The target was a bacterial DUF6894 domain-containing protein.

Target sequence: MPRFFFHIRDGATLIEDPDGSELPDLAAAREEAAQGARFLLAEKLKAGEVLDGQRFEITSAEGVVLALLLFKDLVKLR

Starting antibody Fv, with VH and VL each numbered sequentially: VH: EVQLQQSGVELVRAGSSVKMSCKASGYTYTGLYTNWVKQRPGQGLEWIGYNSPKTGKTTYNEKFKGKTTLTVDKSSNTAYMQLRSLTSEDSAVYFCARRELDPDKQLEEYWGQGTTLTVSS VL: DIQMTQIPSSLSASLGDRVSISCRASQDVEYLLNWYQQKPDGTIKLLIYFADLLQSGVPSRFSGSGSGTDYSLTISNLEQEDIATYFCQQLHGTPWTFGGGTKLEIK

In silico complex, binder last:
């Protein structure tokens, strides 16, 4: 199974996922990132923090960013 | 600061091959991959492919499969592109662009100055 | 292949102006879009990566925006050194195609 890295970009800062996760495909990686982002958004909401500004960079072993997931895009207000 | 130095101007005959280089020097981070880009005179940019020294993976634009071979020499920090069976359509400026990731920073991308290739009949 | 359409193909503006360049993709590129500057001497550099992230060393008068299929590069307070051709590139799917370019002139 391919390995995907779930780096978090927060403004200019990159928080690296040093180990990554083996998942069957990019669709599985997108779903895992969405669940992680929802968890982190819930914590930020509880803390009264701004929900904008973070994104996952779902990255291959080569360092190619295969997908971006903006945390705010998961928030449904209507 | 990272600098990418590309090999000099190439004047070659149709039907032959050429191998051009892209050497990284100065302070560098962990290299991710090197892109190659073609620009014909007065025209836009065309992506050729990339090569990852980290994994050895090469991905080509299908248009350039069979025409190009991308390689990397990690010990000299040099990427190479070979073009074969040259025609006048291959006359262009060829750029390399190296992508790097610094653990503390954003992604960094550096471009070489370009290699001008002229193919004569 | 994902086609990238840049508008306008050329642009003339005055020093101090604010200009915007549009880039439209033939399909959703999901923020995987870069902007490049090519100076008249042929040198190229990255300005904006992943739609709106400013590359290190690039002046803050450059900004990127957009989502889905529609993206823009905005240059505020134009300076003489901004005379260049500007290109977008999508990185959503190989081949990583470029837009046709926008040539910016200062009158």
């Amino acid at each position: 199974m391919p390995r995907f890295f779930f780096h978090i970009r927060d403004g200019a800062t990159l928080i690296e996922d040093p180990d990554g996760s083996e998942l069957p495909d990019l669709a599985a990686a997108r779903e895992e990132a969405a669940q992680g982002a929802r968890f982190l958004l819930a914590e930020k909401l509880k803390a009264g923090e701004v929900l904008d500004g973070q994104r996952f960079e779902i990255t291959s072993a080569e360092g190619v960013v295969l997908a971006l997931l903006l945390f705010k895009d998961l928030v449904k207000l209507r | 600061e990272v600098q990418l130095q590309q090999s000099g101007v190439e004047l070659v005959r149709a039907g032959s091959s050429v191998k051009m280089s892209c050497k990284a020097s100065g302070y560098t981070y962990t290299g991710l991959y090197t892109n190659w880009v073609k620009q014909r005179p007065g025209q836009g940019l065309e992506w050729i492919g990339y090569n990852s020294p980290k994994t050895g993976k090469t991905t080509y634009n299908e248009k350039f499969k069979g025409k190009t071979t991308l390689t990397v020499d990690k010990s000299s920090n040099t990427a190479y592109m070979q073009l074969r069976s040259l025609t006048s359509e291959d006359s262009a400026v060829y750029f390399c662009a190296r992508r790097e990731l610094d653990p503390d920073k954003q992604l960094e991308e550096y471009w070489g100055q370009g290699t001008t290739l002229t193919v004569s009949s | 292949d994902i086609q990238m359409t840049q508008i306008p193909s050329s642009l003339s503006a005055s020093l101090g102006d604010r200009v915007s360049i549009s880039c439209r993709a033939s399909q959703d590129v999901e923020y995987l879009l870069n902007w490049y500057q090519q100076k008249p001497d042929g040198t190229i550099k990255l300005l904006i990566y992943f739609a709106d992230l400013l590359q290190s060393g690039v002046p803050s008068r450059f900004s990127g925006s957009g989502s889905g299929t529609d993206y823009s590069l905005t240059i505020s307070n134009l300076e003489q050194e901004d005379i260049a051709t500007y290109f977008c590139q999508q990185l959503h799917g190989t081949p990583w195609t470029f837009g046709g370019g926008t040539k910016l002139e200062i009158k």

All structures and outcomes here were predicted by a structural model and, though plausible, have not been verified by measurement.

## Variant 1: VH Y50L

VH Y50, in CDR-H2, rested against target V64. Computationally, the binder carrying VH Y50L bound comparably to the starting design, which remained the parent. Leucine only grazed V64, so close packing from this position probably contributed little.

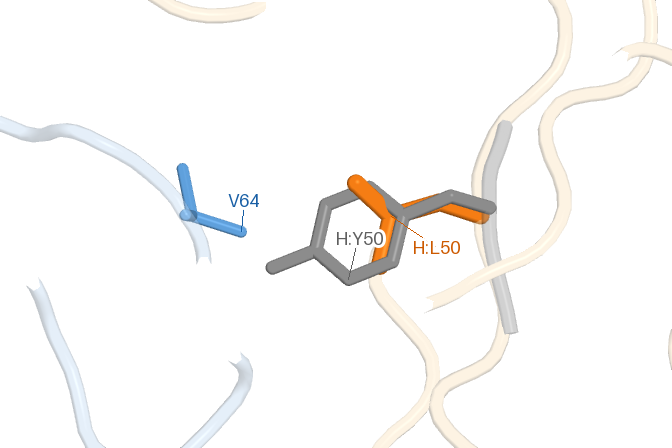
VH Y50L beside target V64, with the old side chain gray, the new one orange and the target blue. In every panel, a dashed line is a polar contact in that particular model; the text counts only contacts that most of the models share.

## Variant 2: VH L32Y

VH L32, in CDR-H1, just brushed target E62 and G63. For the VH L32Y variant, the interface was predicted to bind better, and it became the parent. Tyrosine settled against G63, while VH Y50 gained contact with target E62 and VL Y49 with target R9. Glycine leaves its backbone exposed, and a long, flat side chain may cover that surface better than leucine.

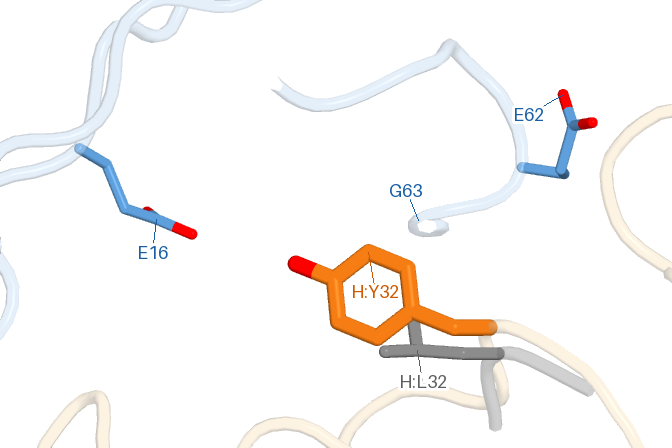
VH L32Y with target E16, E62 and G63.

## Variant 3: VH Y50K/T55H and VL F50Y

VH Y50 touched target E62 and V64, and VH T55 touched target A61 and E62. VL F50 lay across target E57, V65 and L68, its backbone hydrogen-bonded to target R55. Predicted binding went sharply downward, and the parent was kept. The variant could not be placed reliably on the target, leaving no contacts to explain the loss.

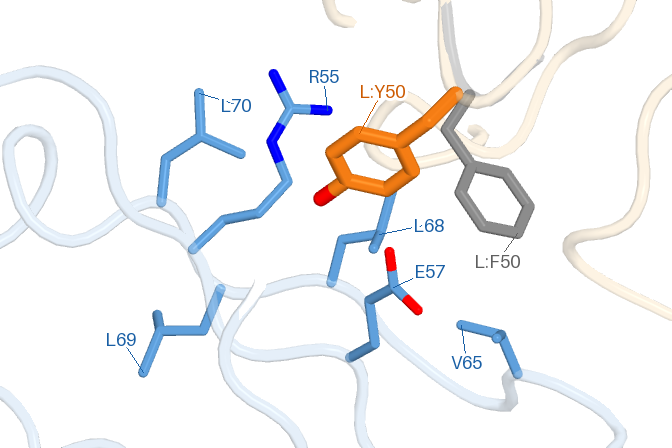
VL F50Y, overlaid on the parent's pose, with target R55, E57, V65 and L68.

## Variant 4: VH Y32P

Proline replaced the tyrosine covering target G63. Modelled binding suffered badly, and the substitution was dropped. No dependable pose emerged, but proline removes the aromatic ring and restricts the backbone, so it may have distorted CDR-H1.

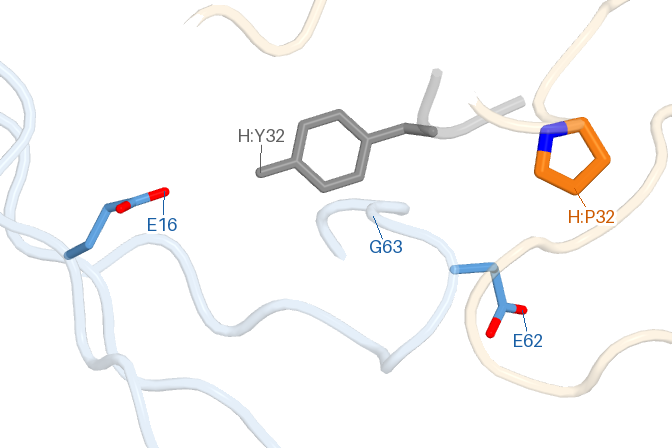
VH Y32P, overlaid on the parent's pose, with target E16, E62 and G63.

## Variant 5: VH Y33F and VL Y31L

VH Y33 sat against target G63 and V64, while VL Y31 touched target L70 and hydrogen-bonded to target D73. The model indicated improved binding, and both substitutions were carried forward.

VH F33 kept the same partners, and VL L31 gave up the hydrogen bond but reached both target L68 and L70, a nonpolar patch that plausibly suits leucine. New hydrogen bonds joined VH Y32 to target E16 and VL Y49 to target E57, which lost its contact with VL F50. Neither substitution can be credited alone.

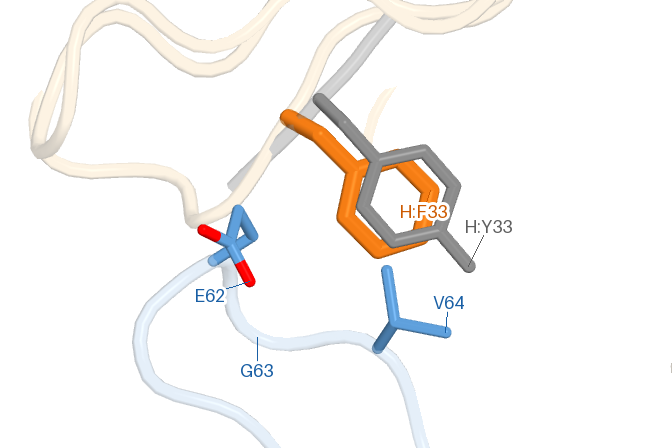
VH Y33F with target E62, G63 and V64.

## Variant 6: VH Y32H/L101V

VH Y32 hydrogen-bonded to target E16, and VH L101, in CDR-H3, leaned on target L14 and E16. In the prediction, the pair appeared to compromise binding and was discarded. Both shorter residues made only glancing contacts, and the VL hydrogen bonds to target E57 and R55 disappeared. Histidine probably could not reach E16 as tyrosine had.

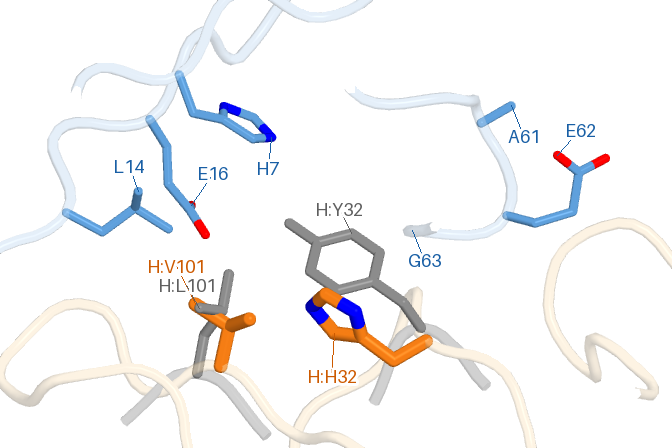
VH Y32H/L101V with target L14, E16, E62 and G63.

## Variant 7: VH F33V/R99K and VL Y49Q

VH F33 covered target G63 and V64, and VH R99 skimmed target G63 and V65. The framework residue VL Y49 touched target R9 and E57, hydrogen-bonding to the latter. Computationally, this variant bound more favorably than the parent and replaced it.

VH V33 now met target E62 and V64, VH K99 had no persistent contact, and VL Q49 hydrogen-bonded to target R9. VH T55 gained a hydrogen bond to target E62, VH L107 reached target L14, and VL F50 regained target E57. Smaller side chains may have let their neighbors settle closer, though their separate effects are unknown.

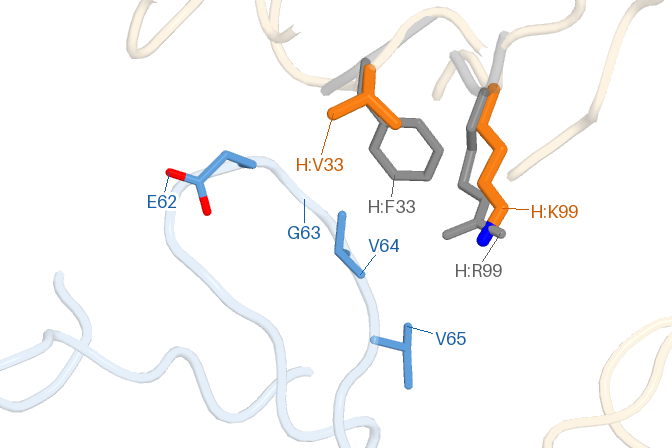
VH F33V/R99K with target E62, G63, V64 and V65.

## Variant 8: VL E30W

VL E30, in CDR-L1, formed a salt bridge with target R30. With tryptophan there, the interface was predicted to bind far worse, so glutamate stayed. The indole merely brushed target L68, and CDR-H3 lost contacts with target L14 and E16. Exchanging a charge pair for poorly packed bulk likely loosened the wider interface.

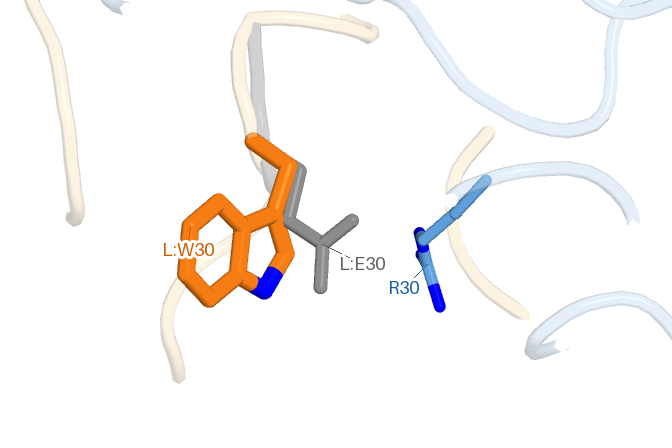
VL E30W with target R30.

## Variant 9: VH Y32V/S52N and VL L31F

VH Y32 engaged target E16 and G63, VH S52 touched target E62, and VL L31 touched target L70. Computed binding turned steeply downward, and the parent stood. The G63 and L70 contacts survived, but valine could not hydrogen-bond to E16 and asparagine scarcely met E62. Neighboring VH residues also let go of target A61 and V64, suggesting a poorer fit around that loop.

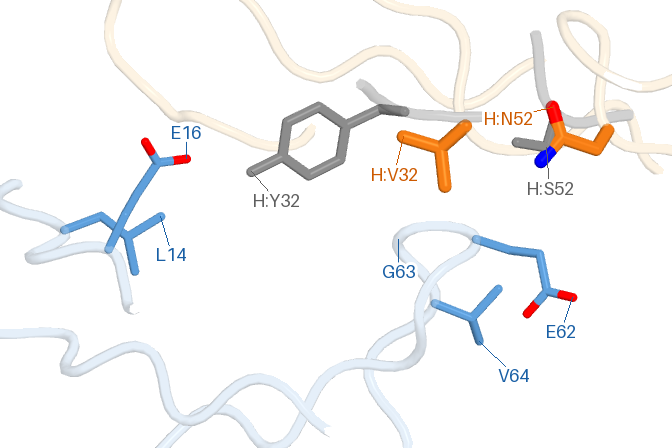
VH Y32V/S52N with target E16, E62, G63 and V64.

## Variant 10: VH K57R and VL L32P

VH K57 lay against target E62, and VL L32 against target L68. Predicted binding suffered severely, and neither substitution was kept. The model found no trustworthy pose. Arginine preserves the charge, whereas proline could remove a hydrophobic contact and bend CDR-L1, but this variant could not separate them.

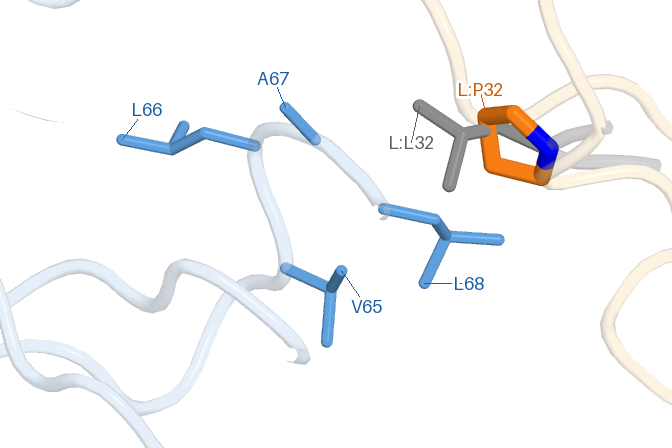
VL L32P, overlaid on the parent's pose, with target V65, L66, A67 and L68.

## Variant 11: VH Y32L/K57S/K105G

VH Y32 contacted target E16 and G63, VH K57 touched target E62, and VH K105 shared a backbone-to-backbone hydrogen bond with target L14. The model returned impaired binding, leaving the parent in place. VH S57 hydrogen-bonded to E62, but the bonds to E16 and L14 were lost, as was that from VL Q49 to target R9. Leucine lacks tyrosine's hydroxyl, and glycine may have made CDR-H3 too mobile to hold its backbone pairing.

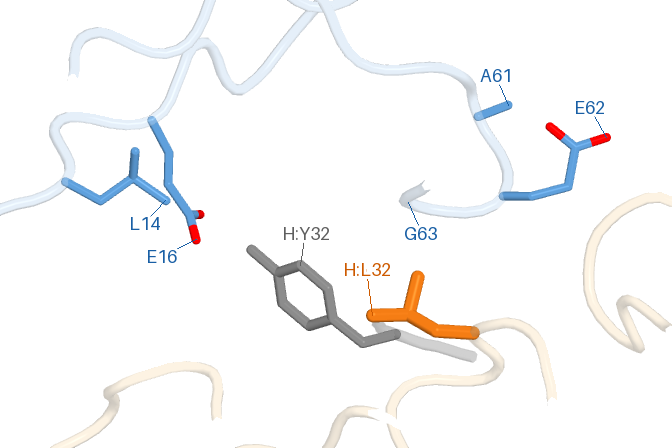
VH Y32L with target E16, E62 and G63.

## Variant 12: VH L101V

In this parent, VH L101 rested on target E16. Shortening it to valine appeared neutral in the prediction and was not adopted. Valine made no lasting contact and VH L107 left target L14, so both contacts seemed dispensable. This points toward VH Y32H as the liability in variant 6, although the parent there was different.

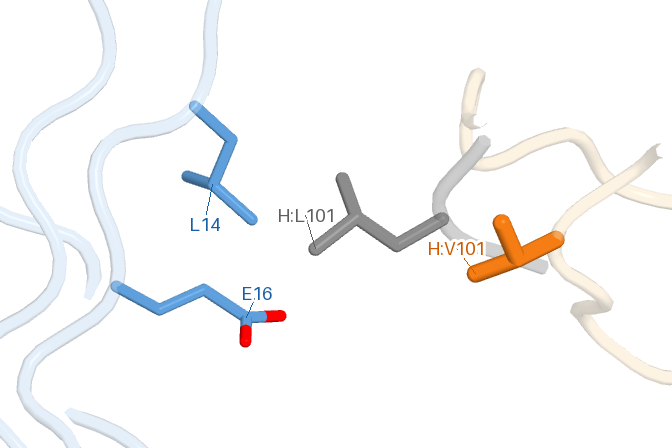
VH L101V with target L14 and E16.

## Variant 13: VH T55K and VL F50M

VH T55 fitted against target A61 and E62, hydrogen-bonding to the latter, and VL F50 covered target E57, V65 and L68. Computationally, the variant bound much less favorably than the parent and was set aside. Methionine retained the ring's partners and added target R55, but lysine found no stable partner despite the nearby acid. VH hydrogen bonds to target E16 and L14 also vanished. Lysine may be too long for this site, though a cost from methionine cannot be excluded.

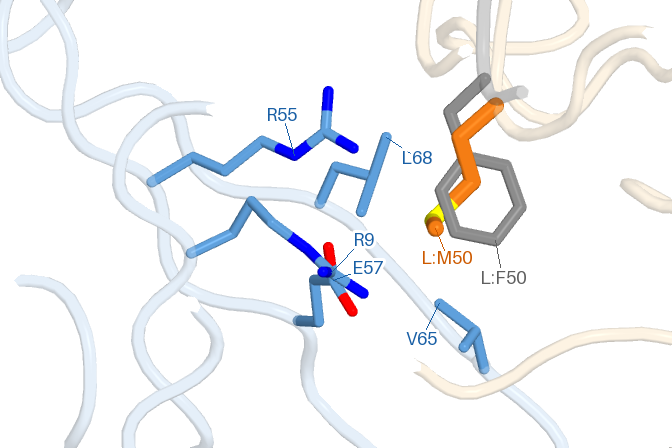
VL F50M with target R55, E57, V65 and L68.

## Variant 14: VH V33Y/T55H/Q106L

VH V33 touched target E62 and V64, VH T55 held target A61 and E62, and VH Q106 grazed target A12. The new interface was predicted to bind far worse, and the parent was retained.

Several contacts were nevertheless gained: VH H55 hydrogen-bonded to the target A61 backbone, VH L106 reached target L14, and VH Y50 and K57 made polar contacts with target E62. However, VH Y33 took up target G63 alongside V64, while VH Y32 lost both target G63 and E16. Displacing that tyrosine may have outweighed the gains.

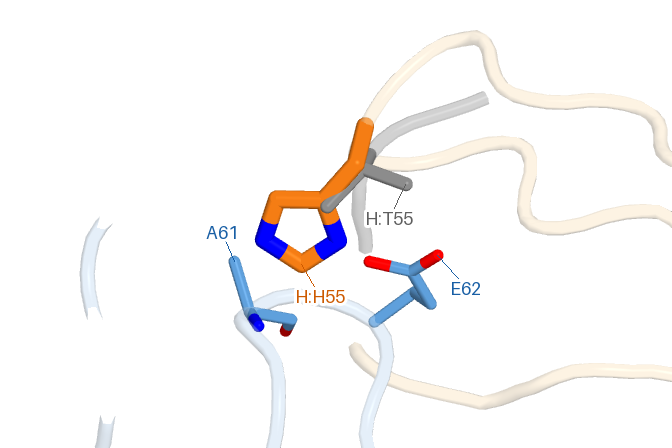
VH T55H with target A61 and E62.

## Variant 15: VH K57R

VH K57 touched target E62 without forming a salt bridge in this parent. Predicted binding moved in neither direction appreciably, and lysine stayed. Arginine did form the bridge, perhaps offset by the cost of shedding water from the charges. Its neutrality implicates VL L32P in the loss seen in variant 10.

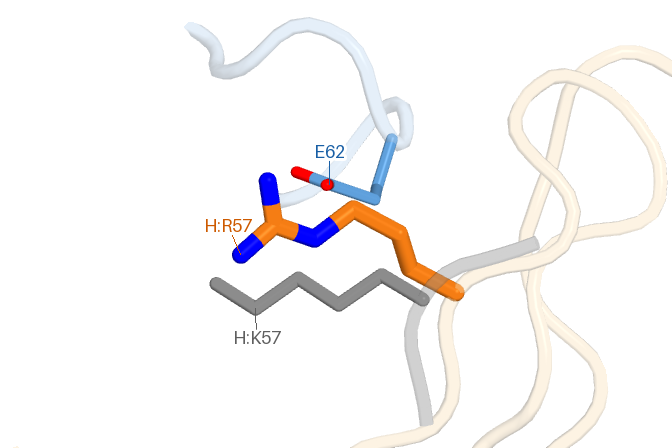
VH K57R with target E62.

## Variant 16: VH L107P

VH L107 lay against target R9 and L14. Modelled binding was essentially unaffected by proline, and the parent was unchanged. VH P107 only skimmed target E16, and the hydrogen bonds from VH K105 and VL Q49 were lost. VH Q106 apparently compensated, contacting target T13 and L14 and hydrogen-bonding to the L14 backbone.

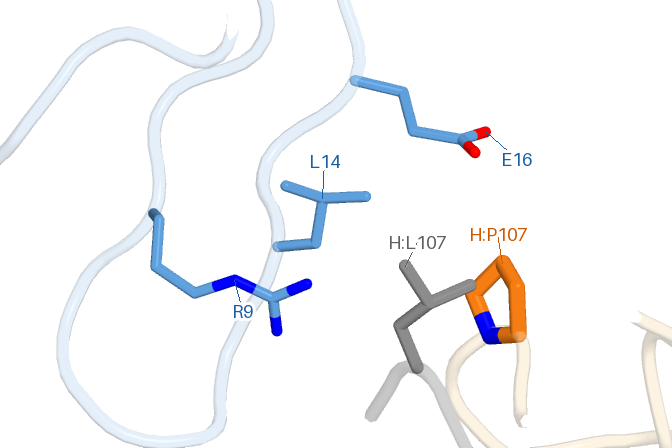
VH L107P with target R9, L14 and E16.

## Variant 17: VH L101M and VL E30S/L32R

VH L101 touched target E16, VL E30 paired with target R30, and VL L32 sat on target L68. The model gave greatly impaired binding, and the variant was rejected.

The pose shifted, bringing VH M101 to target R9 and pulling VH Y32 off target E16 and G63. VL S30 held target R30 only through a backbone hydrogen bond, while VL R32 touched target L26 and bonded to the backbone of target V65 and L66. Losing the salt bridge and putting a charge at a hydrophobic contact may both have contributed.

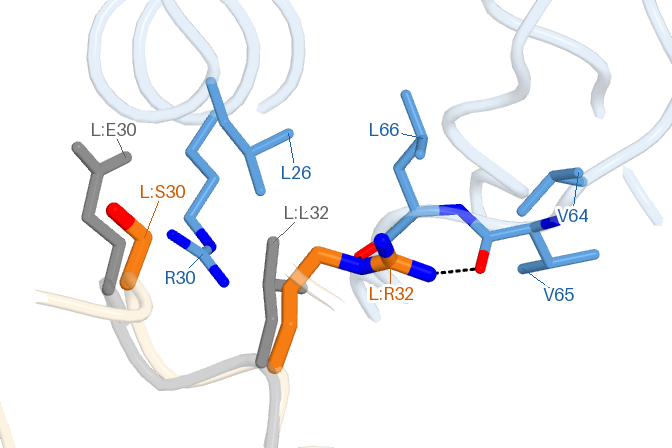
VL E30S/L32R with target L26, R30, V65 and L66, the parent overlaid on the new pose.

## The final design

Variant 7 was the best overall, predicted to bind far better than the start. It carried VH L32Y/Y33V/R99K and VL Y31L/Y49Q.

Final sequence: VH: EVQLQQSGVELVRAGSSVKMSCKASGYTYTGYVTNWVKQRPGQGLEWIGYNSPKTGKTTYNEKFKGKTTLTVDKSSNTAYMQLRSLTSEDSAVYFCARKELDPDKQLEEYWGQGTTLTVSS VL: DIQMTQIPSSLSASLGDRVSISCRASQDVELLLNWYQQKPDGTIKLLIQFADLLQSGVPSRFSGSGSGTDYSLTISNLEQEDIATYFCQQLHGTPWTFGGGTKLEIK

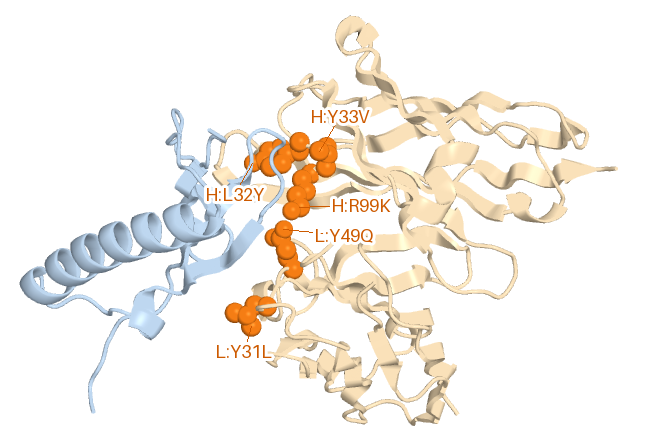
The final complex, with the target pale blue, the binder pale orange and side chains that differ from the start as orange spheres.

## What this target wants

The predictions favored two residues most directly: tyrosine at VH 32, covering target G63 and hydrogen-bonding to target E16, and glutamate at VL 30, pairing with target R30. Every variant that removed either fared worse.

Evidence from combined substitutions was less direct. Around the target's A61–V64 loop, it favored compact side chains: valine at VH 33 and the small, polar VH S52 and T55. Over target V65, L68 and L70, it favored the hydrophobic VL L31, L32 and F50. The best design also met target R9 with the polar VL Q49 and target R55 with the acidic VL D52, though the latter was never varied.

VH 50, 57, 101 and 107 each tolerated a single substitution without predicted gain, even one that added a salt bridge. The predictions argued against proline at VH 32 and tryptophan at VL 30 and, less certainly, against proline or arginine at VL 32 and larger residues at VH 55.